# Editing a minibinder against a WYL domain-containing protein

The target is a WYL domain-containing protein from Actinomycetes.

Target sequence: MSCVEPTGDPVHRPEGFDLAESWREIADEVDRRRTPLEIQAICVPHGIGLLRMGLGDRLEVGGSTADGRIEVVIRGYNEHTLAGELAGLIEWLEVTGPPGVRDHLASIGNALVERYG

Starting binder sequence: SNHERRARMRELQQFMRELQAMRPDMDDKAAWLALMIADNEAYLASGRASGGEAARIRQNLRDNRHLLRIARQLMAHNQDLMRRAQAEMDALQ

Folding the sequences together gives this model.
């Protein structure tokens, strides 16, 4: 008759703690890299809710301009991907700088006319 | 003893819950890294990036590839710990 006890090394809590700590470092680094780009824009007041719905925490709402529009700051990953996200919001939003995202929006507009126009 | 076995079982179950709780964040961030790498690779291949833009994208690719490699190693470690914990739990039953 063979009596088999559980064998092998038991799982140690310090090993799991080290894993969780190491993961937090990676997770924090990823979070820092998700939205390094910052751009400025002007949004009509009734568009702020739509922008928040699409952009979430990446939208910072500022003060009003003289014409009643609202200054906003928008964060994104890079010029290429942010322009793609903003293209559908152009009816409510005017990007004022820096020029990279505006250039990409123009390229998207040209491509849309070429494809669907 | 039965007392000791039940205490170890509870400890392993809690450890398993902690390991499992890490997975949604791991999956989310690894998927995001993989997606950005693929998108940036495709954009560079298209030839549409300016010289300065392309240089920035290449640096982001190097960094994100490095992070994804480490993330996948940690995810594999998480799975290994779950497998080992499950095997020990099975042996206690």

Nothing here has been measured: all structures and effects on binding are computed predictions.

## 1. Ala85Val

The first mutant modeled is Ala85Val, and it appears to leave binding unaffected. Neither side chain makes lasting contact with the target from this position on binder helix 2. The starting design remains the parent sequence, which changes only when a mutant improves on it.

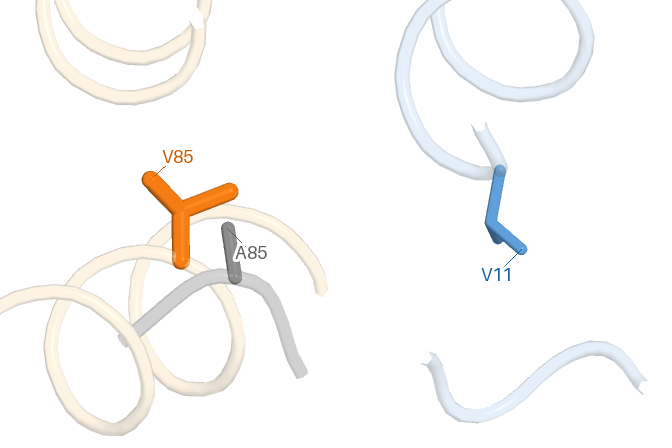
Ala85Val and target Val11, with the old side chain gray, the new one orange and the target blue. Here and below, any dashes link polar atoms that lie close in one sampled model; the text counts only contacts that most of the models share.

## 2. Ile70Tyr

With Ile70Tyr, binding is expected to stay level with the parent sequence. Both side chains rest against target Ile26. Binder Ala71 and Leu74 now reach Ile26 too, without evident benefit.

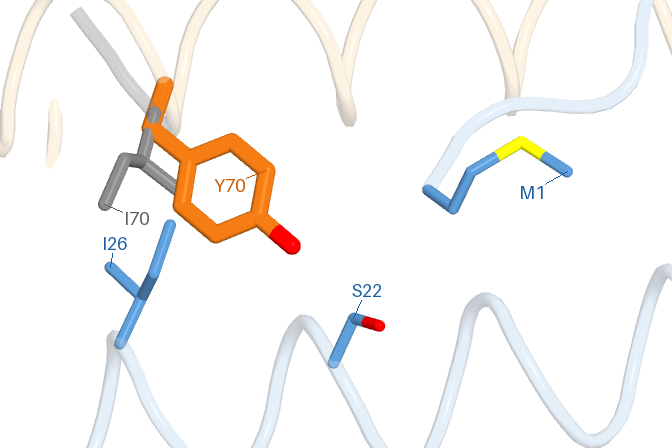
Ile70Tyr with target Met1, Ser22 and Ile26.

## 3. Leu19Phe, Met26Ile and Asn64Tyr

According to the model, combining Leu19Phe, Met26Ile and Asn64Tyr likely diminishes binding. On helix 1, Phe19 takes over target Gly16 from binder Phe15, while Ile26 keeps the contact with target Trp23. On helix 2, bulky Tyr64 loses asparagine's hydrogen bond to target Tyr77. That loss may contribute, but the edits are not tested separately.

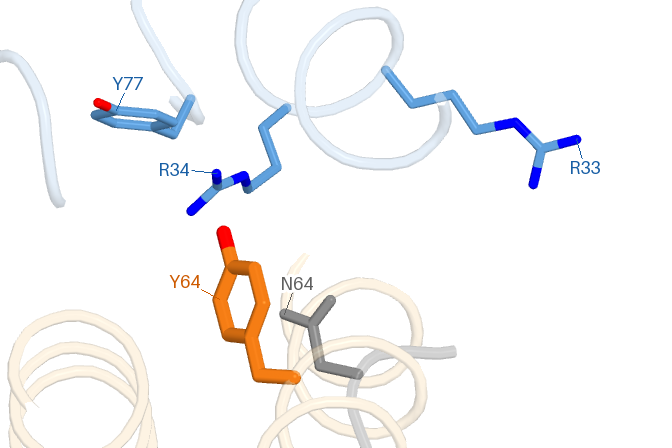
Asn64Tyr with target Arg33, Arg34 and Tyr77.

## 4. Asp63Glu

Engineered into the parent sequence, Asp63Glu is predicted to preserve binding. Either acid forms a salt bridge from helix 2 to target Arg33, whose flexible side chain presumably accommodates the extra length.

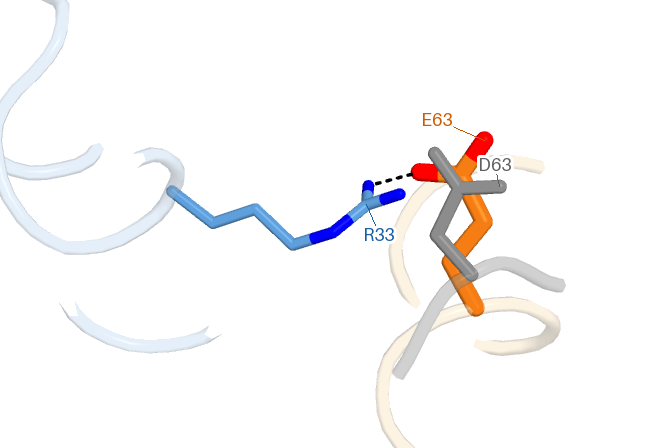
Asp63Glu with target Arg33.

## 5. His77Asn

Predicted affinity for His77Asn is unaltered. Histidine on helix 2 lies against target Leu19, whereas the smaller asparagine only grazes it, suggesting that this contact contributes little.

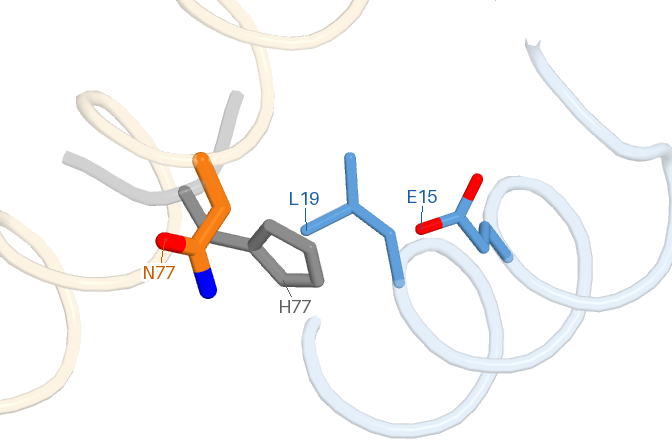
His77Asn with target Glu15 and Leu19.

## 6. Asp25Phe

Bearing Asp25Phe, the binder is predicted to bind less strongly. Aspartate on helix 1 hydrogen-bonds to target Trp23. Phenylalanine cannot make that bond and hardly meets the indole ring, so it probably removes a useful polar contact without adequate replacement.

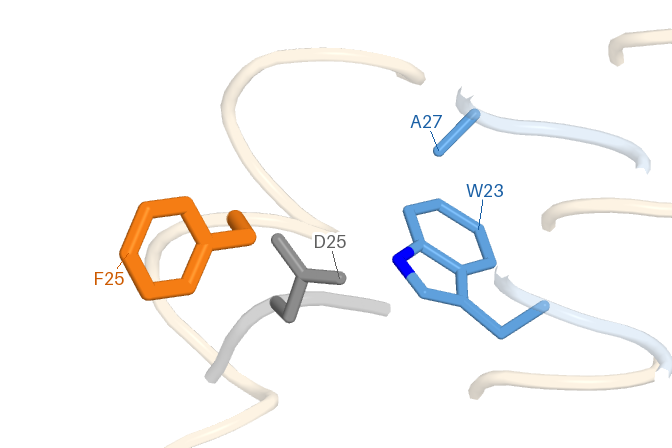
Asp25Phe with target Trp23 and Ala27.

## 7. Asn60Asp

The edit modeled here is Asn60Asp, and it appears to enhance binding. Asparagine on helix 2 only brushes target Tyr77. Aspartate hydrogen-bonds to it and makes a salt bridge and a backbone hydrogen bond with target Arg33, which also gains a bond from binder Asn64. Adding negative charge at nearly constant size seems to organize a polar network. This mutant becomes the parent sequence.

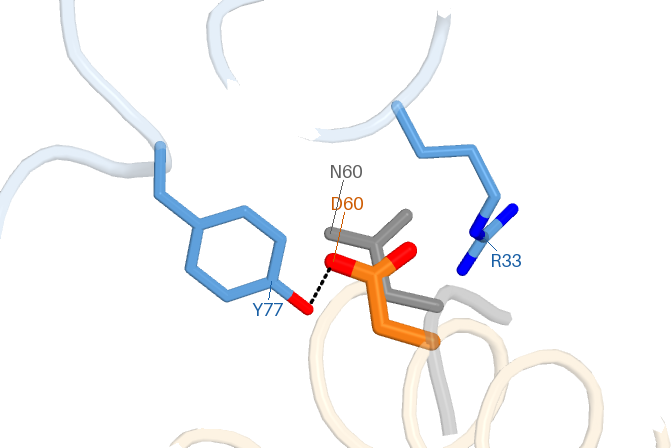
Asn60Asp with target Arg33 and Tyr77.

## 8. Arg8Tyr

Once Arg8Tyr is introduced, binding is expected to match that of the parent sequence. Early in helix 1, arginine skims target Val11 and tyrosine skims target Pro10, so little contact is at stake.

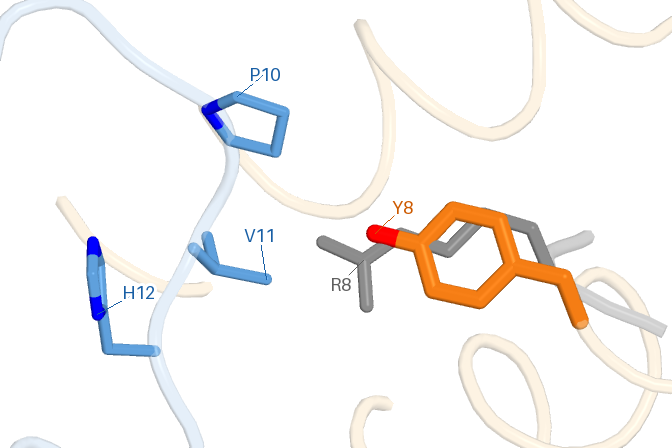
Arg8Tyr with target Pro10, Val11 and His12.

## 9. Met22Ile

The model indicates that Met22Ile likely has no effect on binding. Methionine on helix 1 nestles against target Leu19, Ala20 and Trp23, while isoleucine holds none of them. Binder Trp32 gains contact with target Arg33, but the contacts do not clearly explain this tolerance.

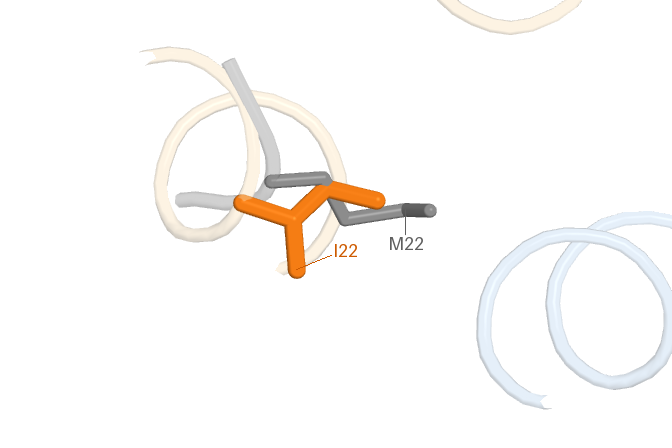
Met22Ile, with the old binder superimposed on the new pose.

## 10. His77Gln

Placed in the parent sequence, His77Gln preserves computed binding. Like asparagine, glutamine gives up most of the contact with target Leu19, again suggesting that the histidine ring is dispensable.

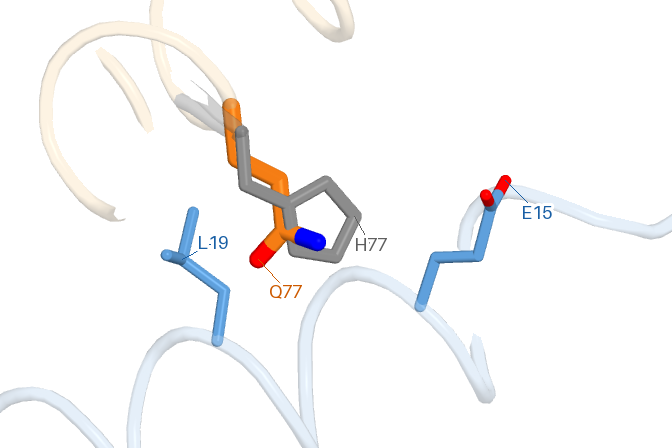
His77Gln with target Glu15 and Leu19.

## 11. Leu74Ala

For Leu74Ala, modeled affinity is unaltered. Leucine on helix 2 spans target Leu19, Ser22 and Trp23, whereas alanine reaches only Trp23. A side chain with several neighbors is thus not necessarily essential.

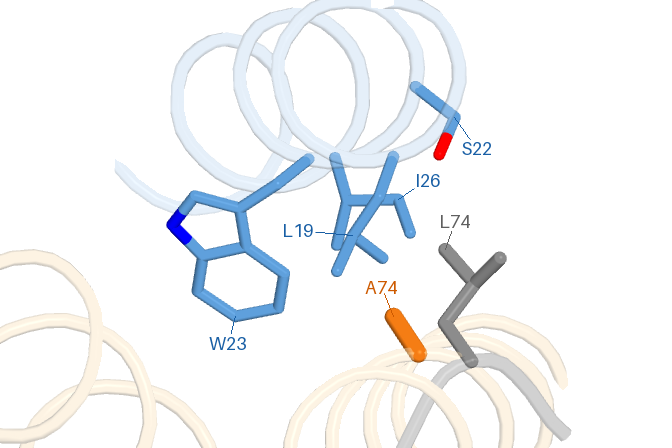
Leu74Ala with target Leu19, Ser22, Trp23 and Ile26.

## 12. Trp32Tyr, Glu53His and Leu74Ile

Carrying Trp32Tyr, Glu53His and Leu74Ile, the binder is predicted to bind far less strongly. On helix 1, Tyr32 retains target Val30 and Arg34 but loses tryptophan's contact with target Tyr77. On helix 2, His53 drops the hydrogen bond to target His104, while Ile74 keeps leucine's contacts. Target Arg33 also loses its salt bridge to binder Asp60 and its hydrogen bond to binder Asn64. The first two edits are the likelier causes, though neither is isolated.

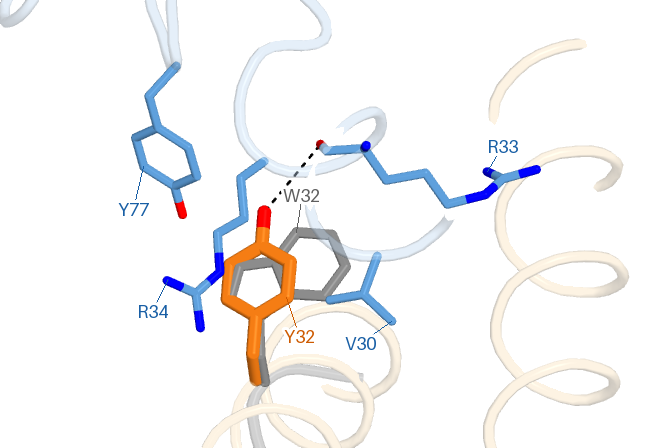
Trp32Tyr with target Val30, Arg33, Arg34 and Tyr77, the old binder overlaid on the new pose.

## 13. Trp32Ile, Tyr43Asn and Ala71Leu

Modeled together, Trp32Ile, Tyr43Asn and Ala71Leu appear to impair binding severely. On helix 1, Ile32 misses target Tyr77, and Asn43 loses tyrosine's hydrogen bond to target His104 and most of its contact with His80. The salt bridge from binder Asp28 to target Arg34 also disappears. Leu71 adds contact with target Ile26, but losing two large aromatic side chains plausibly outweighs it.

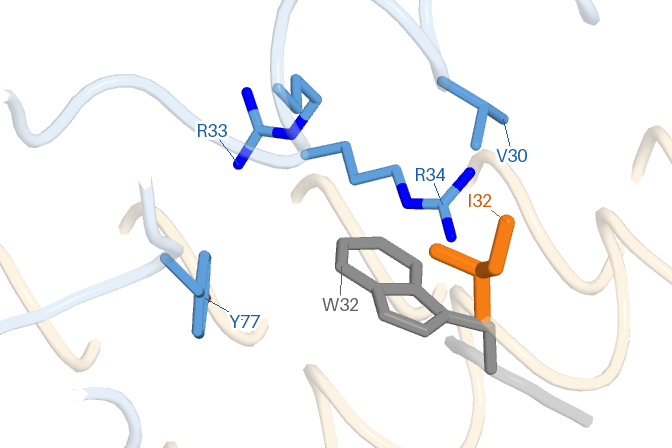
Trp32Ile with target Val30, Arg33, Arg34 and Tyr77.

## 14. Met36Phe, Asn40Arg and Glu53Gln

With Met36Phe, Asn40Arg and Glu53Gln, binding is expected to decrease relative to the parent sequence. Beforehand, Met36 leans on target Tyr77, Asn40 brushes target Tyr77 and Asn78, and Glu53 hydrogen-bonds to target His104. None of the replacements maintains a contact. Binder Trp32 and Tyr43 also lose target Tyr77 and His80, respectively, suggesting that the whole patch loosens.

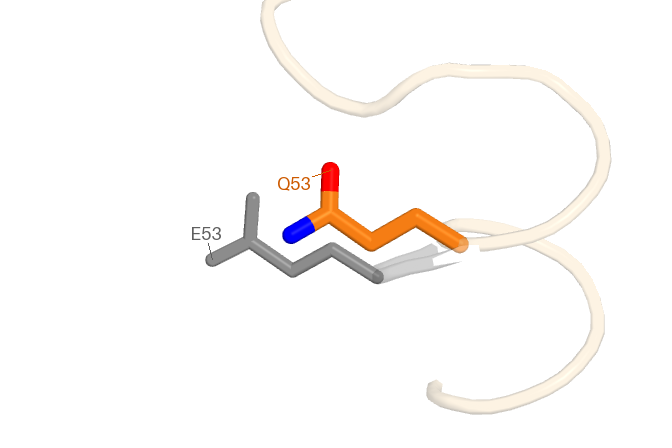
Glu53Gln, with the old binder superimposed on the new pose.

## 15. Met26Arg, Lys29Glu and Leu67Arg

By the model's account, Met26Arg, Lys29Glu and Leu67Arg together likely diminish binding greatly. In the parent sequence, Met26 touches target Trp23, Leu67 touches target Glu29, and Lys29 lies along target Trp23, Ala27 and Val30 while pairing with Asp31. The mutant cannot be placed reliably, so its contacts are unknown. Charge beside target Trp23 and repulsion from Asp31 are possible causes.

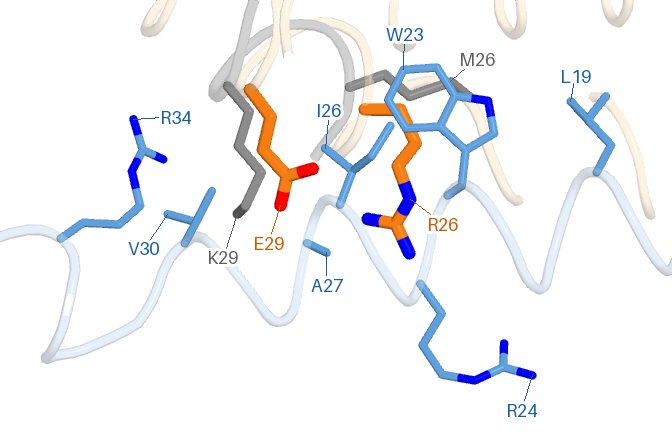
Lys29Glu and Met26Arg with target residues including Trp23, Ala27, Val30 and Arg34.

## 16. Glu88Lys

Built into the parent sequence, Glu88Lys is predicted to preserve binding. Neither residue consistently engages the target from the end of helix 2, which may explain why charge reversal is tolerated.

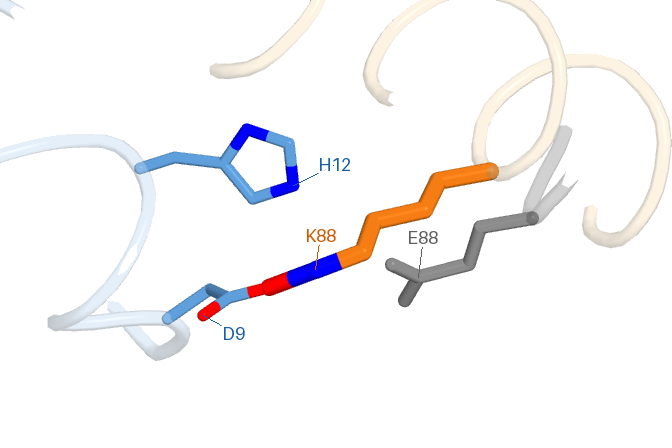
Glu88Lys with target Asp9 and His12.

## 17. Asp25Gln, Leu33Phe and Arg84Asp

For Asp25Gln, Leu33Phe and Arg84Asp, predicted affinity is severely compromised. Gln25 keeps the hydrogen bond to target Trp23, and Phe33 still meets target Val30. On helix 2, Asp84 loses arginine's salt bridge to target Glu15 and merely grazes Val11. This charge reversal is the clearest suspect, although the other edits may contribute.

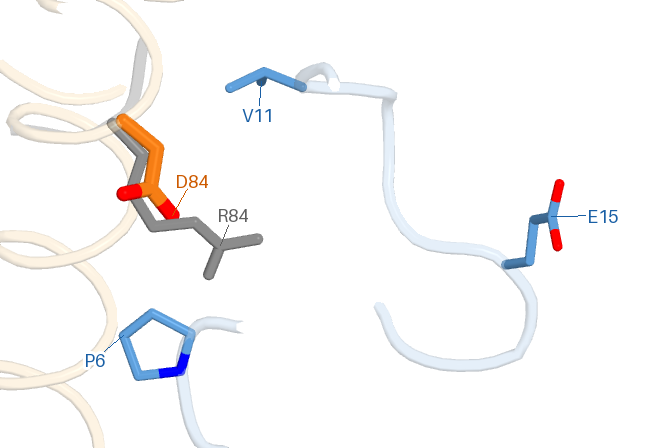
Arg84Asp with target Pro6, Val11 and Glu15.

## 18. Glu88Ala

Bearing Glu88Ala, the binder is expected to bind with unchanged strength. Like glutamate and lysine here, alanine finds no steady partner on the target.

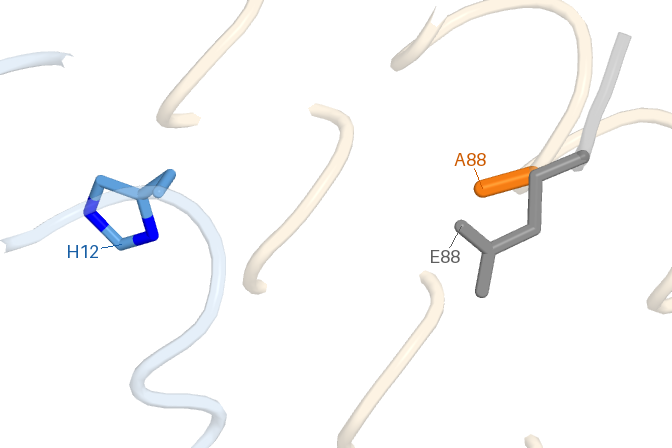
Glu88Ala with target His12.

## 19. Asp28Glu, Asp39Ser and His77Gln

The combination modeled is Asp28Glu, Asp39Ser and His77Gln, and it appears to enhance binding. On helix 1, Glu28 keeps the salt bridge to target Arg34. Ser39 gives up a hydrogen bond to target His80, which binder Asn40 now bonds instead, and binder Trp32 gains contact with target Arg33. Gln77 only skims target Leu19 and is neutral alone, pointing to the helix 1 edits or the combination. All three are carried forward.

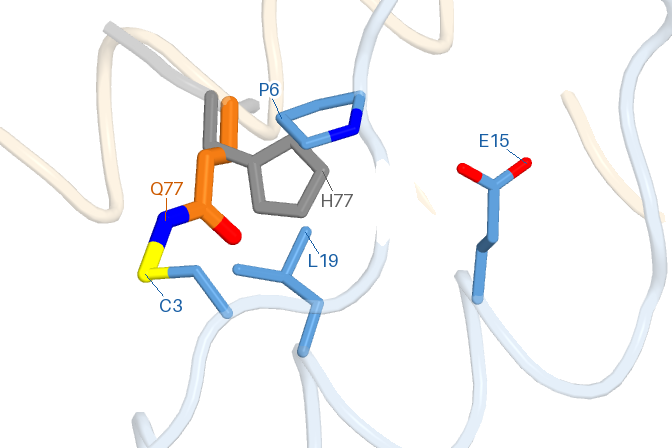
His77Gln with target Cys3, Pro6, Glu15 and Leu19.

## The final design

The best design carries Asp28Glu, Asp39Ser, Asn60Asp and His77Gln, and its predicted binding is far better than at the start.

Final sequence: SNHERRARMRELQQFMRELQAMRPDMDEKAAWLALMIASNEAYLASGRASGGEAARIRQDLRDNRHLLRIARQLMAQNQDLMRRAQAEMDALQ

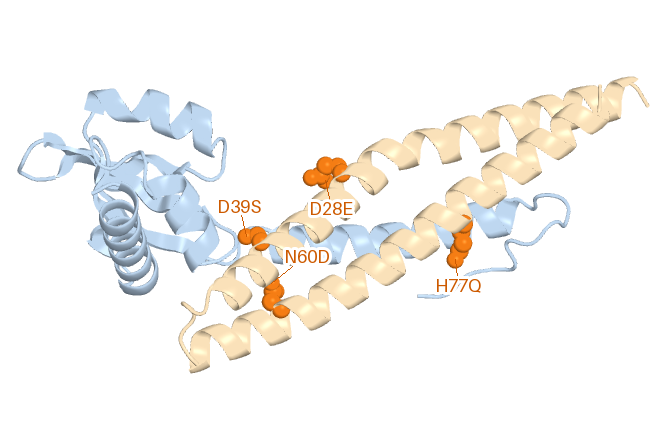
The final complex, with the target pale blue, the binder pale orange and the changed side chains as orange spheres.

## What the target wants

The predictions favor a polar network around target Arg33 and Tyr77, supplied by binder Asp60, Asn64 and either acid at position 63. They also favor a hydrogen-bonding side chain at binder position 25, facing target Trp23. Positions 60 and 25 have the clearest support, because single edits there change the outcome.

Combined edits suggest, less certainly, keeping the binder's large aromatics Trp32 and Tyr43, its hydrophobic Met26, Met36 and Leu67, and its polar Asn40 and Glu53. Complementary charges also appear preferred: an acid at binder position 28 for target Arg34, Lys29 for target Asp31, and Arg84 for target Glu15.

Binder positions 8, 22, 70, 74, 77, 85 and 88 tolerate the single edits tried. The predictions argue against replacing hydrogen-bonding residues with bulky rings, shrinking the interface aromatics, and reversing charges that form salt bridges.